The binder covers a patch of a YjcQ family protein from Bacillota that is built mainly from strand residues, with loops and helices at its margins. Aliphatic and aromatic side chains lie across this patch, and charged and polar groups border it. The binder is a nanobody of 118 residues. Nothing here has been tested at the bench: every structure and every effect on binding is a model's prediction.

Target sequence, possibly one domain of the full protein: MNRKRAMYALLREIERGNEPTFKDFGLTNEMFGEIVELAMNEKLIADAIVKRAGCGNKVIYVILSNAKITMRGLDYLEENSALKKAYKGVKEIISWIH

Starting nanobody: EVQLQESGGGLVQAGGSLRLSCAASGSISSIYLTGWYRQAPGKQREVVAVIFSDGSTNYVDSVKGRFTISRDNAKNTVYLQMNSLKPEDTAVYYCNVHLRSDPLKEEWGKGTLVTVSS

Here is the predicted structure of the unmutated complex.
């Protein structure tokens, strides 16, 4: 899975006011949660929820319904603007990142 | 606002089954996600199962294959069917919701005690 493309798709959909899911990315909850956590830790987005539980501390759910792109997230999209023409939208995420 | 009422807890022998119910009232159309959490003595409360508004589900590994979360939209009730119960499943079980309007805020039930004897 191409992590840079996955991050770009995540941020672009959040910037558009959409709520992408792990299914839109063809990812497990764990892999999707890792990408969302990275975006939160790098302050590219705010107000996402990633819930982990159990001995393996695995991701149980991700909530993006109130997630917001930050100014740093907008800068990220601008700095990676070469991906803008390649990214075709939520229906093409799976083929684009896998 | 959403009000939650759990029921179905009790004492059961290891290997047995229980079904927990979480009846929701109030602004229930705003529910984004319903979950079952549990808190064992001396441990932190943790999620065990969730059901999203689209009907998809997830479980913590320790209950997968034994517990089933489901929803009856006609009764505004979410269930946790617990099969093959183990003493380690002993806990207070809580129903919880995240709302579409404010997913950062959660509404909780009062909890129902499940005791699994060996």
């Amino acid at each position: 899975m191409n992590r840079k493309r996955a991050m770009y798709a995540l941020l672009r959909e959040i910037e558009r006011g959409n709520e992408p899911t792990f299914k839109d990315f063809g990812l497990t909850n764990e892999m999707f949660g890792e990408i969302v956590e990275l975006a939160m830790n790098e302050k590219l987005i705010a107000d996402a929820i990633v819930k982990r539980a159990g001995c393996g501390n695995k991701v149980i759910y991700v909530i993006l319904s109130n997630a917001k792109i930050t100014m740093r997230g907008l800068d990220y999209l601008e700095e990676n603007s070469a991906l803008k023409k390649a990214y075709k939208g939520v229906k093409e995420i799976i083929s684009w990142i896998h | 606002e959403v009000q939650l009422q759990e029921s179905g807890g009790g004492l059961v022998q290891a290997g047995g089954s229980l079904r927990l119910s979480c009846a929701a009232s109030g602004s229930i159309s705003s529910i984004y996600l319903t979950g079952w959490y549990r808190q064992a003595p001396g441990k932190q409360r943790e999620v065990v199962a969730v059901i999203f508004s689209d009907g998809s589900t997830n479980y913590v590994d320790s209950v997968k294959g034994r517990f089933t979360i489901s929803r009856d939209n006609a009764k505004n009730t979410v269930y946790l069917q617990m099969n093959s119960l183990k003493p380690e499943d002993t806990a207070v079980y809580y129903c919880n919701v995240h709302l579409r309007s404010d997913p950062l805020k959660e509404e909780w039930g009062k909890g129902t005690l499940v005791t699994v004897s060996s």

Numbering is sequential along each chain and follows no antibody scheme. At the start, the nanobody's Leu33, Val50, Phe52 and His98 surround the target's Tyr61, which also hydrogen bonds to His98 and to the framework residue Tyr37. Further out, the nanobody's Asp61 forms a salt bridge with the target's Lys58. Each variant is made from, and compared with, the best design so far, called the reference.

After Asn58His, the binder is predicted to show a large loss in affinity relative to the reference. Asn58, in CDR2, hydrogen bonds to the backbone of the target's Ile60. With histidine there, the complex cannot be modelled with confidence. A backbone partner offers little freedom of position, and the larger ring may be unable to meet it as the amide does.

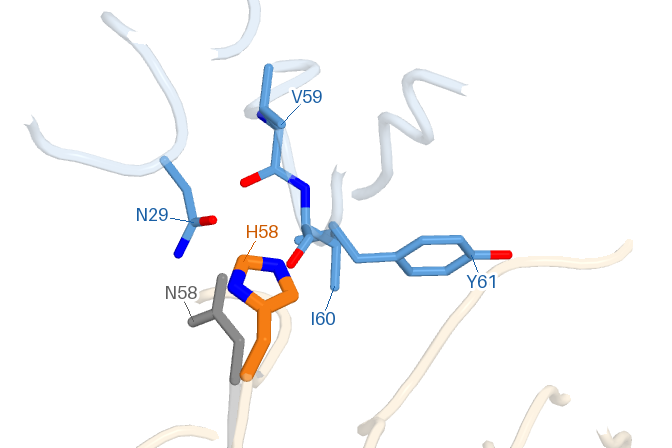
Asn58His laid onto the reference pose near the target's Asn29, Val59, Ile60 and Tyr61, with the old side chain gray, the new one orange and target residues blue. Throughout, dashed lines are the polar contacts of just the one model drawn; the text counts only contacts that most of the models share.

Carrying Asn58Ile, the binder forms a predicted interaction far weaker than that of the reference. Isoleucine has no polar group to continue the bond to the target's Ile60 backbone, and again no reliable pose emerges. A hydrophobic side chain of similar size thus seems a poor substitute for the amide.

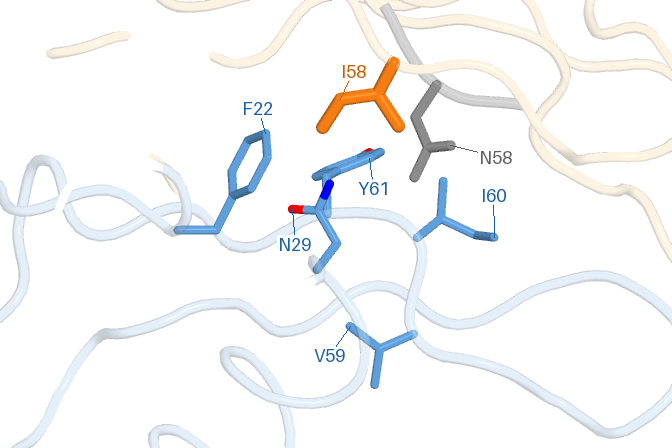
Asn58Ile beside the target's Phe22, Asn29, Val59, Ile60 and Tyr61.

Tyr32Phe gives a worse binder in the model. In CDR1, Tyr32 lies against the target's Glu19 and Ile63 and hydrogen bonds to the glutamate. Phenylalanine keeps only the Ile63 contact, and the binder's His98 also stops packing against the target's Tyr61. Since the edit removes only a hydroxyl, that group probably anchors the ring to the acidic edge of the site.

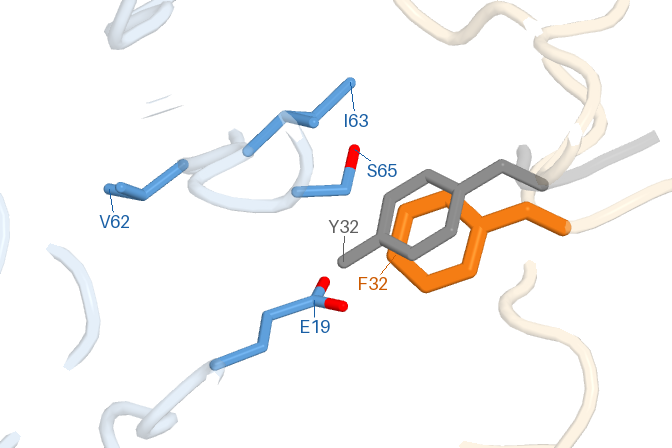
Tyr32Phe with the target's Glu19, Val62, Ile63 and Ser65.

The verdict on Tyr59Phe is that predicted binding is essentially unaffected. This CDR2 residue only grazes the target's Ile60, with or without its hydroxyl. The same chemical change that is costly at position 32 passes unnoticed here, presumably because this hydroxyl has no partner on the target. The reference keeps its tyrosine.

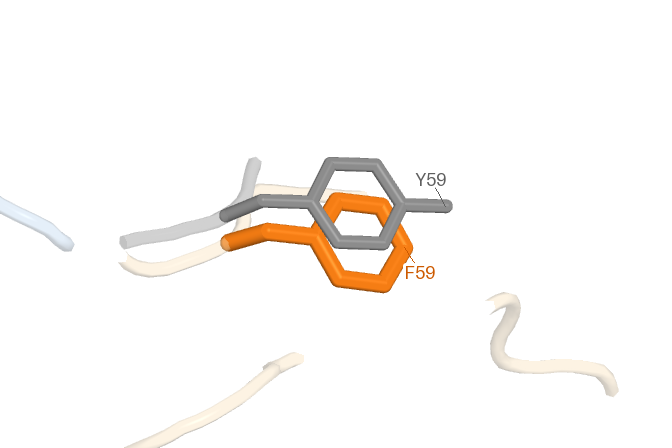
Tyr59Phe, with no target residue near enough to be drawn.

For Ser56Leu, computed binding to the target is steady. Serine at this CDR2 position hardly reaches the target's Lys23, whereas leucine packs against it. Contact with a long, flexible lysine may be worth little, and the edit is not retained.

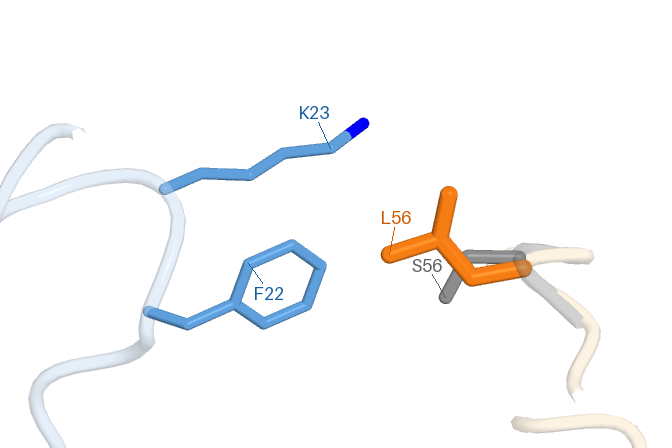
Ser56Leu next to the target's Phe22 and Lys23.

After Tyr59His, the binder is expected to lose affinity relative to the reference. Histidine skims the target's Ile60 just as tyrosine does, so the differences lie elsewhere. The binder's Val60 gains contact with that isoleucine, but its Glu46 loses a hydrogen bond to the backbone of the target's Gly54, and its His98 no longer packs on the target's Tyr61. Given that phenylalanine is tolerated, a six-membered aromatic ring at position 59 may support the shape of the binding face.

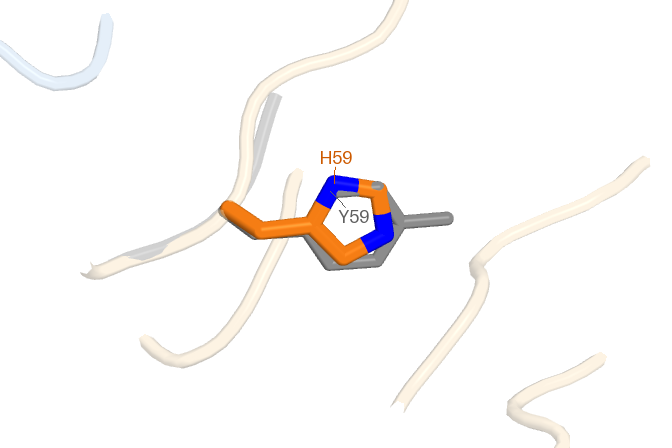
Tyr59His, with no target residue within drawing range.

With Val50Met, the modelled interaction is much weaker than that of the reference. Val50 in CDR2 rests against both Ile60 and Tyr61 of the target, and the methionine variant has no dependable pose. Both side chains are hydrophobic, which points to shape: the longer one probably does not fit the space that valine fills.

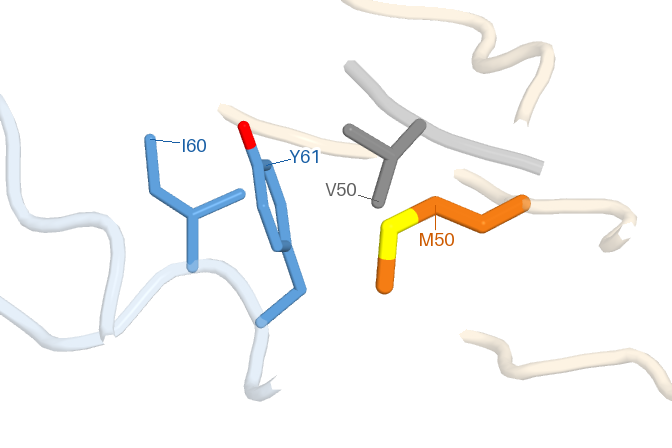
Val50Met against the target's Ile60 and Tyr61.

Asn58Tyr yields a far worse binder by prediction. The asparagine's bond to the target's Ile60 backbone is given up for a bulky ring, and the model cannot place the binder with any certainty. Histidine, isoleucine and tyrosine all fare badly here although two of them can hydrogen bond, suggesting that the site needs the particular reach and geometry of a small amide.

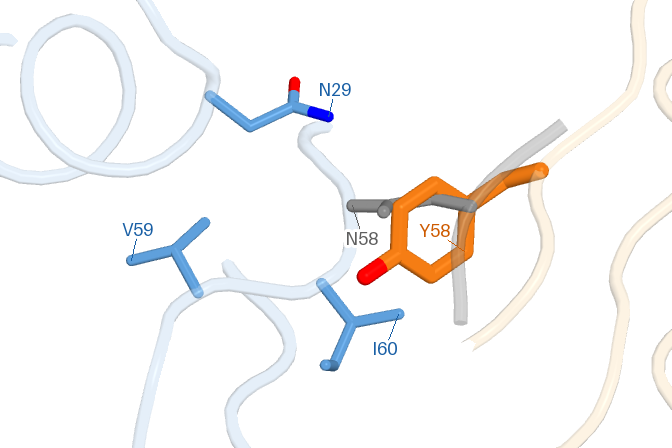
Asn58Tyr near the target's Asn29, Val59 and Ile60.

The net result of Ser101Ala is improved predicted binding. Ser101, in CDR3, has no persistent contact with the target. In the variant, the backbone of Ala101 and the neighboring Asp102 both hydrogen bond to the target's Asn66, while the binder's Pro103 loses its packing against that residue. The methyl group makes no contact of its own, so any benefit probably comes through the conformation of the loop. This variant becomes the reference.

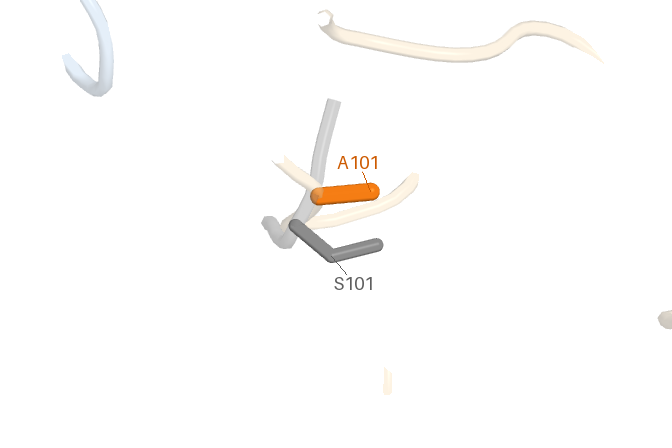
Ser101Ala, shown with no target residue close enough to appear.

For Phe52Val, predicted binding is much lower. The ring of Phe52 in CDR2 packs against the target's Tyr61, and with valine the binder's placement becomes uncertain. Valine preserves hydrophobicity but probably lacks the reach and flat surface needed to cover the tyrosine.

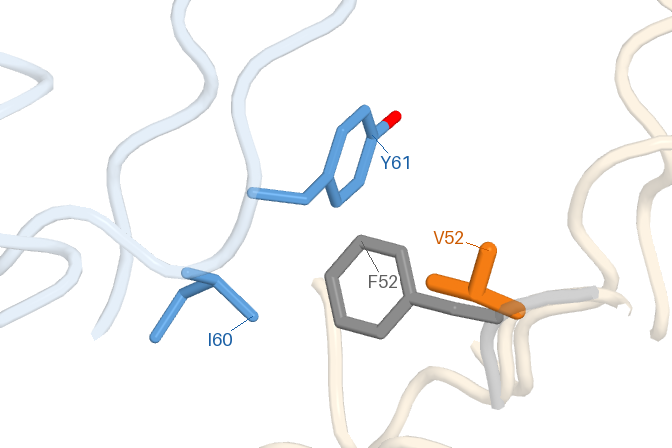
Phe52Val laid onto the reference pose, with the target's Ile60 and Tyr61.

After Arg100Met, the model indicates a loss in affinity relative to the reference. There, Arg100 of CDR3 forms a salt bridge with the target's Glu19. Methionine is long but uncharged and finds no lasting contact, and the backbone bond from the binder's Ala101 to the target's Asn66 also disappears. The charge pair may therefore both attract the target and hold the loop in place.

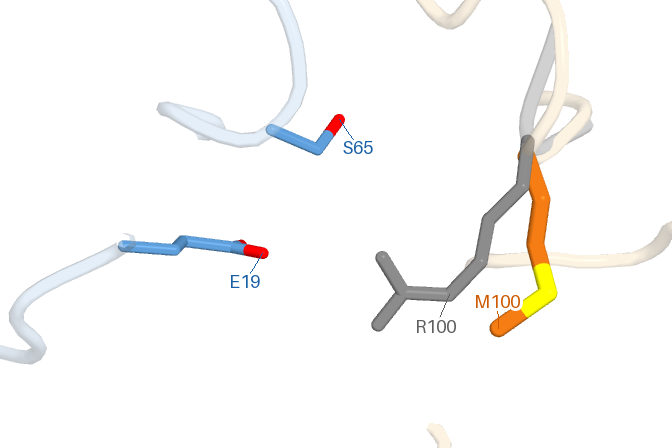
Arg100Met with the target's Glu19 and Ser65.

Carrying Ala101Thr, the binder forms a computed interaction that roughly matches that of the reference. The hydrogen bonds from its residues 101 and 102 to the target's Asn66 are lost, and its Pro103 packs against Asn66 again. These contacts resemble those seen with serine, yet the variant keeps pace with alanine, so the Asn66 bonds alone do not explain the earlier gain. Alanine stays in the reference.

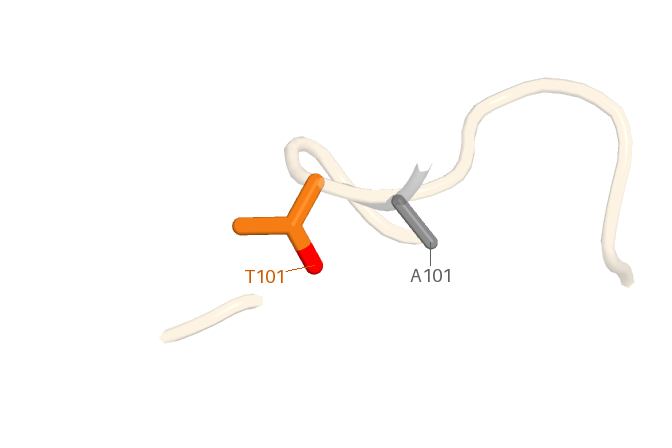
Ala101Thr, with no target residue lying close enough to be shown.

Leu33Arg makes for a much worse predicted binder. In the reference, this CDR1 leucine packs against the target's Tyr61 and Ile63. No trustworthy pose is found with arginine, plausibly because a long, charged side chain is hard to bury against these two hydrophobic residues.

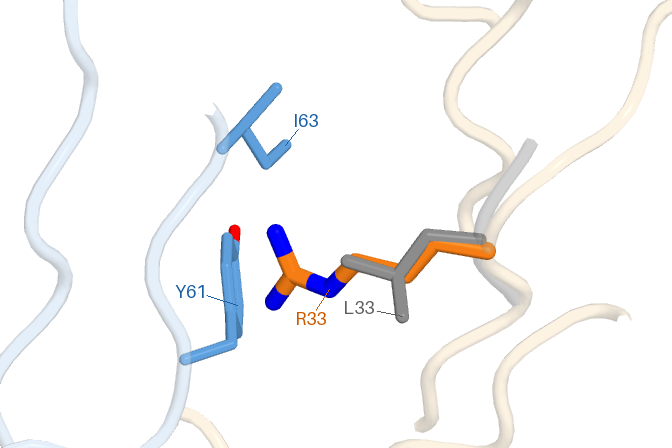
Leu33Arg laid onto the reference pose beside the target's Tyr61 and Ile63.

The outcome of Phe52Ser is far poorer predicted binding. Serine removes the ring that lies against the target's Tyr61, and the model again fails to settle on a pose. A small polar residue and a small hydrophobic one both fare badly, which suggests that the missing aromatic surface is the common cause.

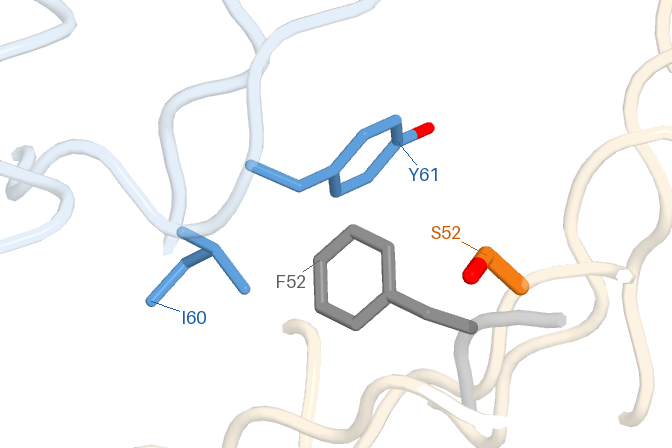
Phe52Ser near the target's Ile60 and Tyr61.

For Phe52Tyr, modelled binding to the target is higher. Tyrosine keeps the packing against the target's Tyr61, adds packing against its Phe22, and hydrogen bonds to its Asn29 and the backbone of its Val62. Nearby, the binder's Asn58 gains a bond to the backbone of the target's Val59, and the binder's Val60 meets the target's Ile60. The likely advantage is that the ring is preserved while the added hydroxyl finds polar partners beyond it. The edit joins Ser101Ala in the reference.

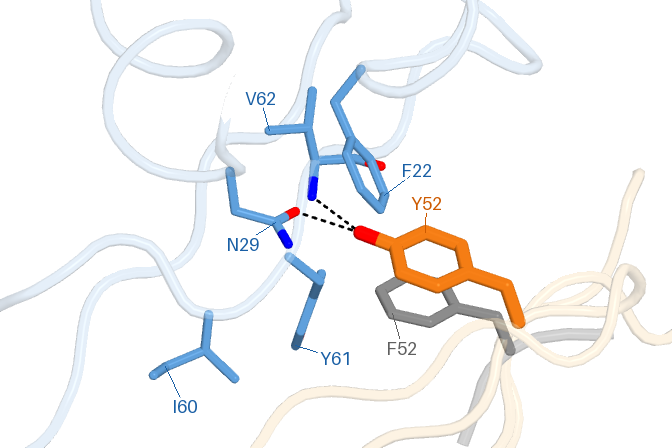
Phe52Tyr among the target's Phe22, Asn29, Ile60, Tyr61 and Val62.

After Leu104Arg, the binder is predicted to gain affinity over the reference. Leu104 in CDR3 packs against the target's Ile49 and Asn66, whereas arginine merely brushes Ile49. The binder's Pro103 now packs on Ile49, and its Tyr37 replaces its Val47 against the target's Lys51. Its Asn58 gains contact with the target's Asn29 but loses the bond to the Val59 backbone. Arginine forms no salt bridge with the target, so its own contacts do not explain the gain, which may reflect a small resettling of the interface. The edit is kept.

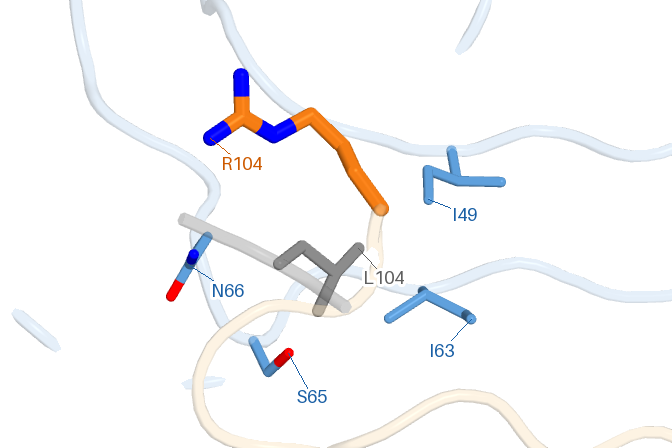
Leu104Arg with the target's Ile49, Ile63, Ser65 and Asn66.

The best design overall is therefore Phe52Tyr/Ser101Ala/Leu104Arg. Its interface is modelled with confidence, and it is predicted to bind far better than the starting nanobody.

Final sequence: EVQLQESGGGLVQAGGSLRLSCAASGSISSIYLTGWYRQAPGKQREVVAVIYSDGSTNYVDSVKGRFTISRDNAKNTVYLQMNSLKPEDTAVYYCNVHLRADPRKEEWGKGTLVTVSS

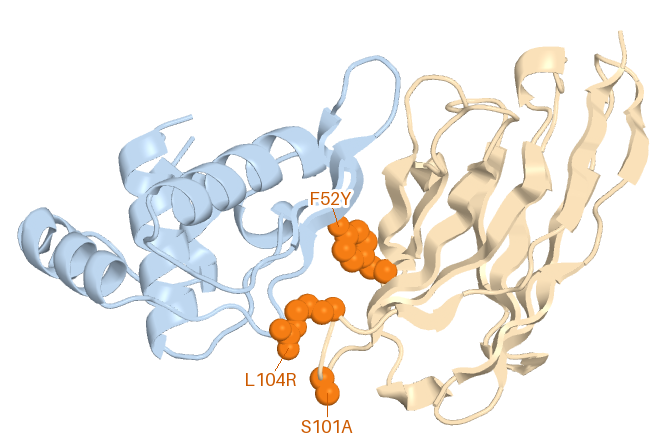
The whole final complex, with the target pale blue, the binder pale orange and the side chains that differ from the start as orange spheres.

The predictions favor a binder that closely encloses the target's Ile60, Tyr61 and Ile63. On the nanobody, this means leucine at 33, a compact valine at 50 and an aromatic ring at 52, preferably tyrosine, whose hydroxyl can reach the target's Asn29 and Val62 backbone. Asparagine is favored at 58, where it bonds to the target's Ile60 backbone. The nanobody's Tyr37 and His98 both hydrogen bond to the target's Tyr61, although neither is tested by an edit.

At the margin, the target's Glu19 is best met by the hydroxyl of the binder's Tyr32 and the charge of its Arg100. The binder has more latitude at 56, where serine and leucine perform alike, at 59, which accepts tyrosine or phenylalanine but suffers with histidine, and at 101, where alanine and threonine are comparable. Arginine is preferred to leucine at 104, for reasons that remain unclear. The changes the predictions most disfavor are a charge at 33, a longer side chain at 50, loss of the ring at 52, and a bulky or nonpolar replacement at 58.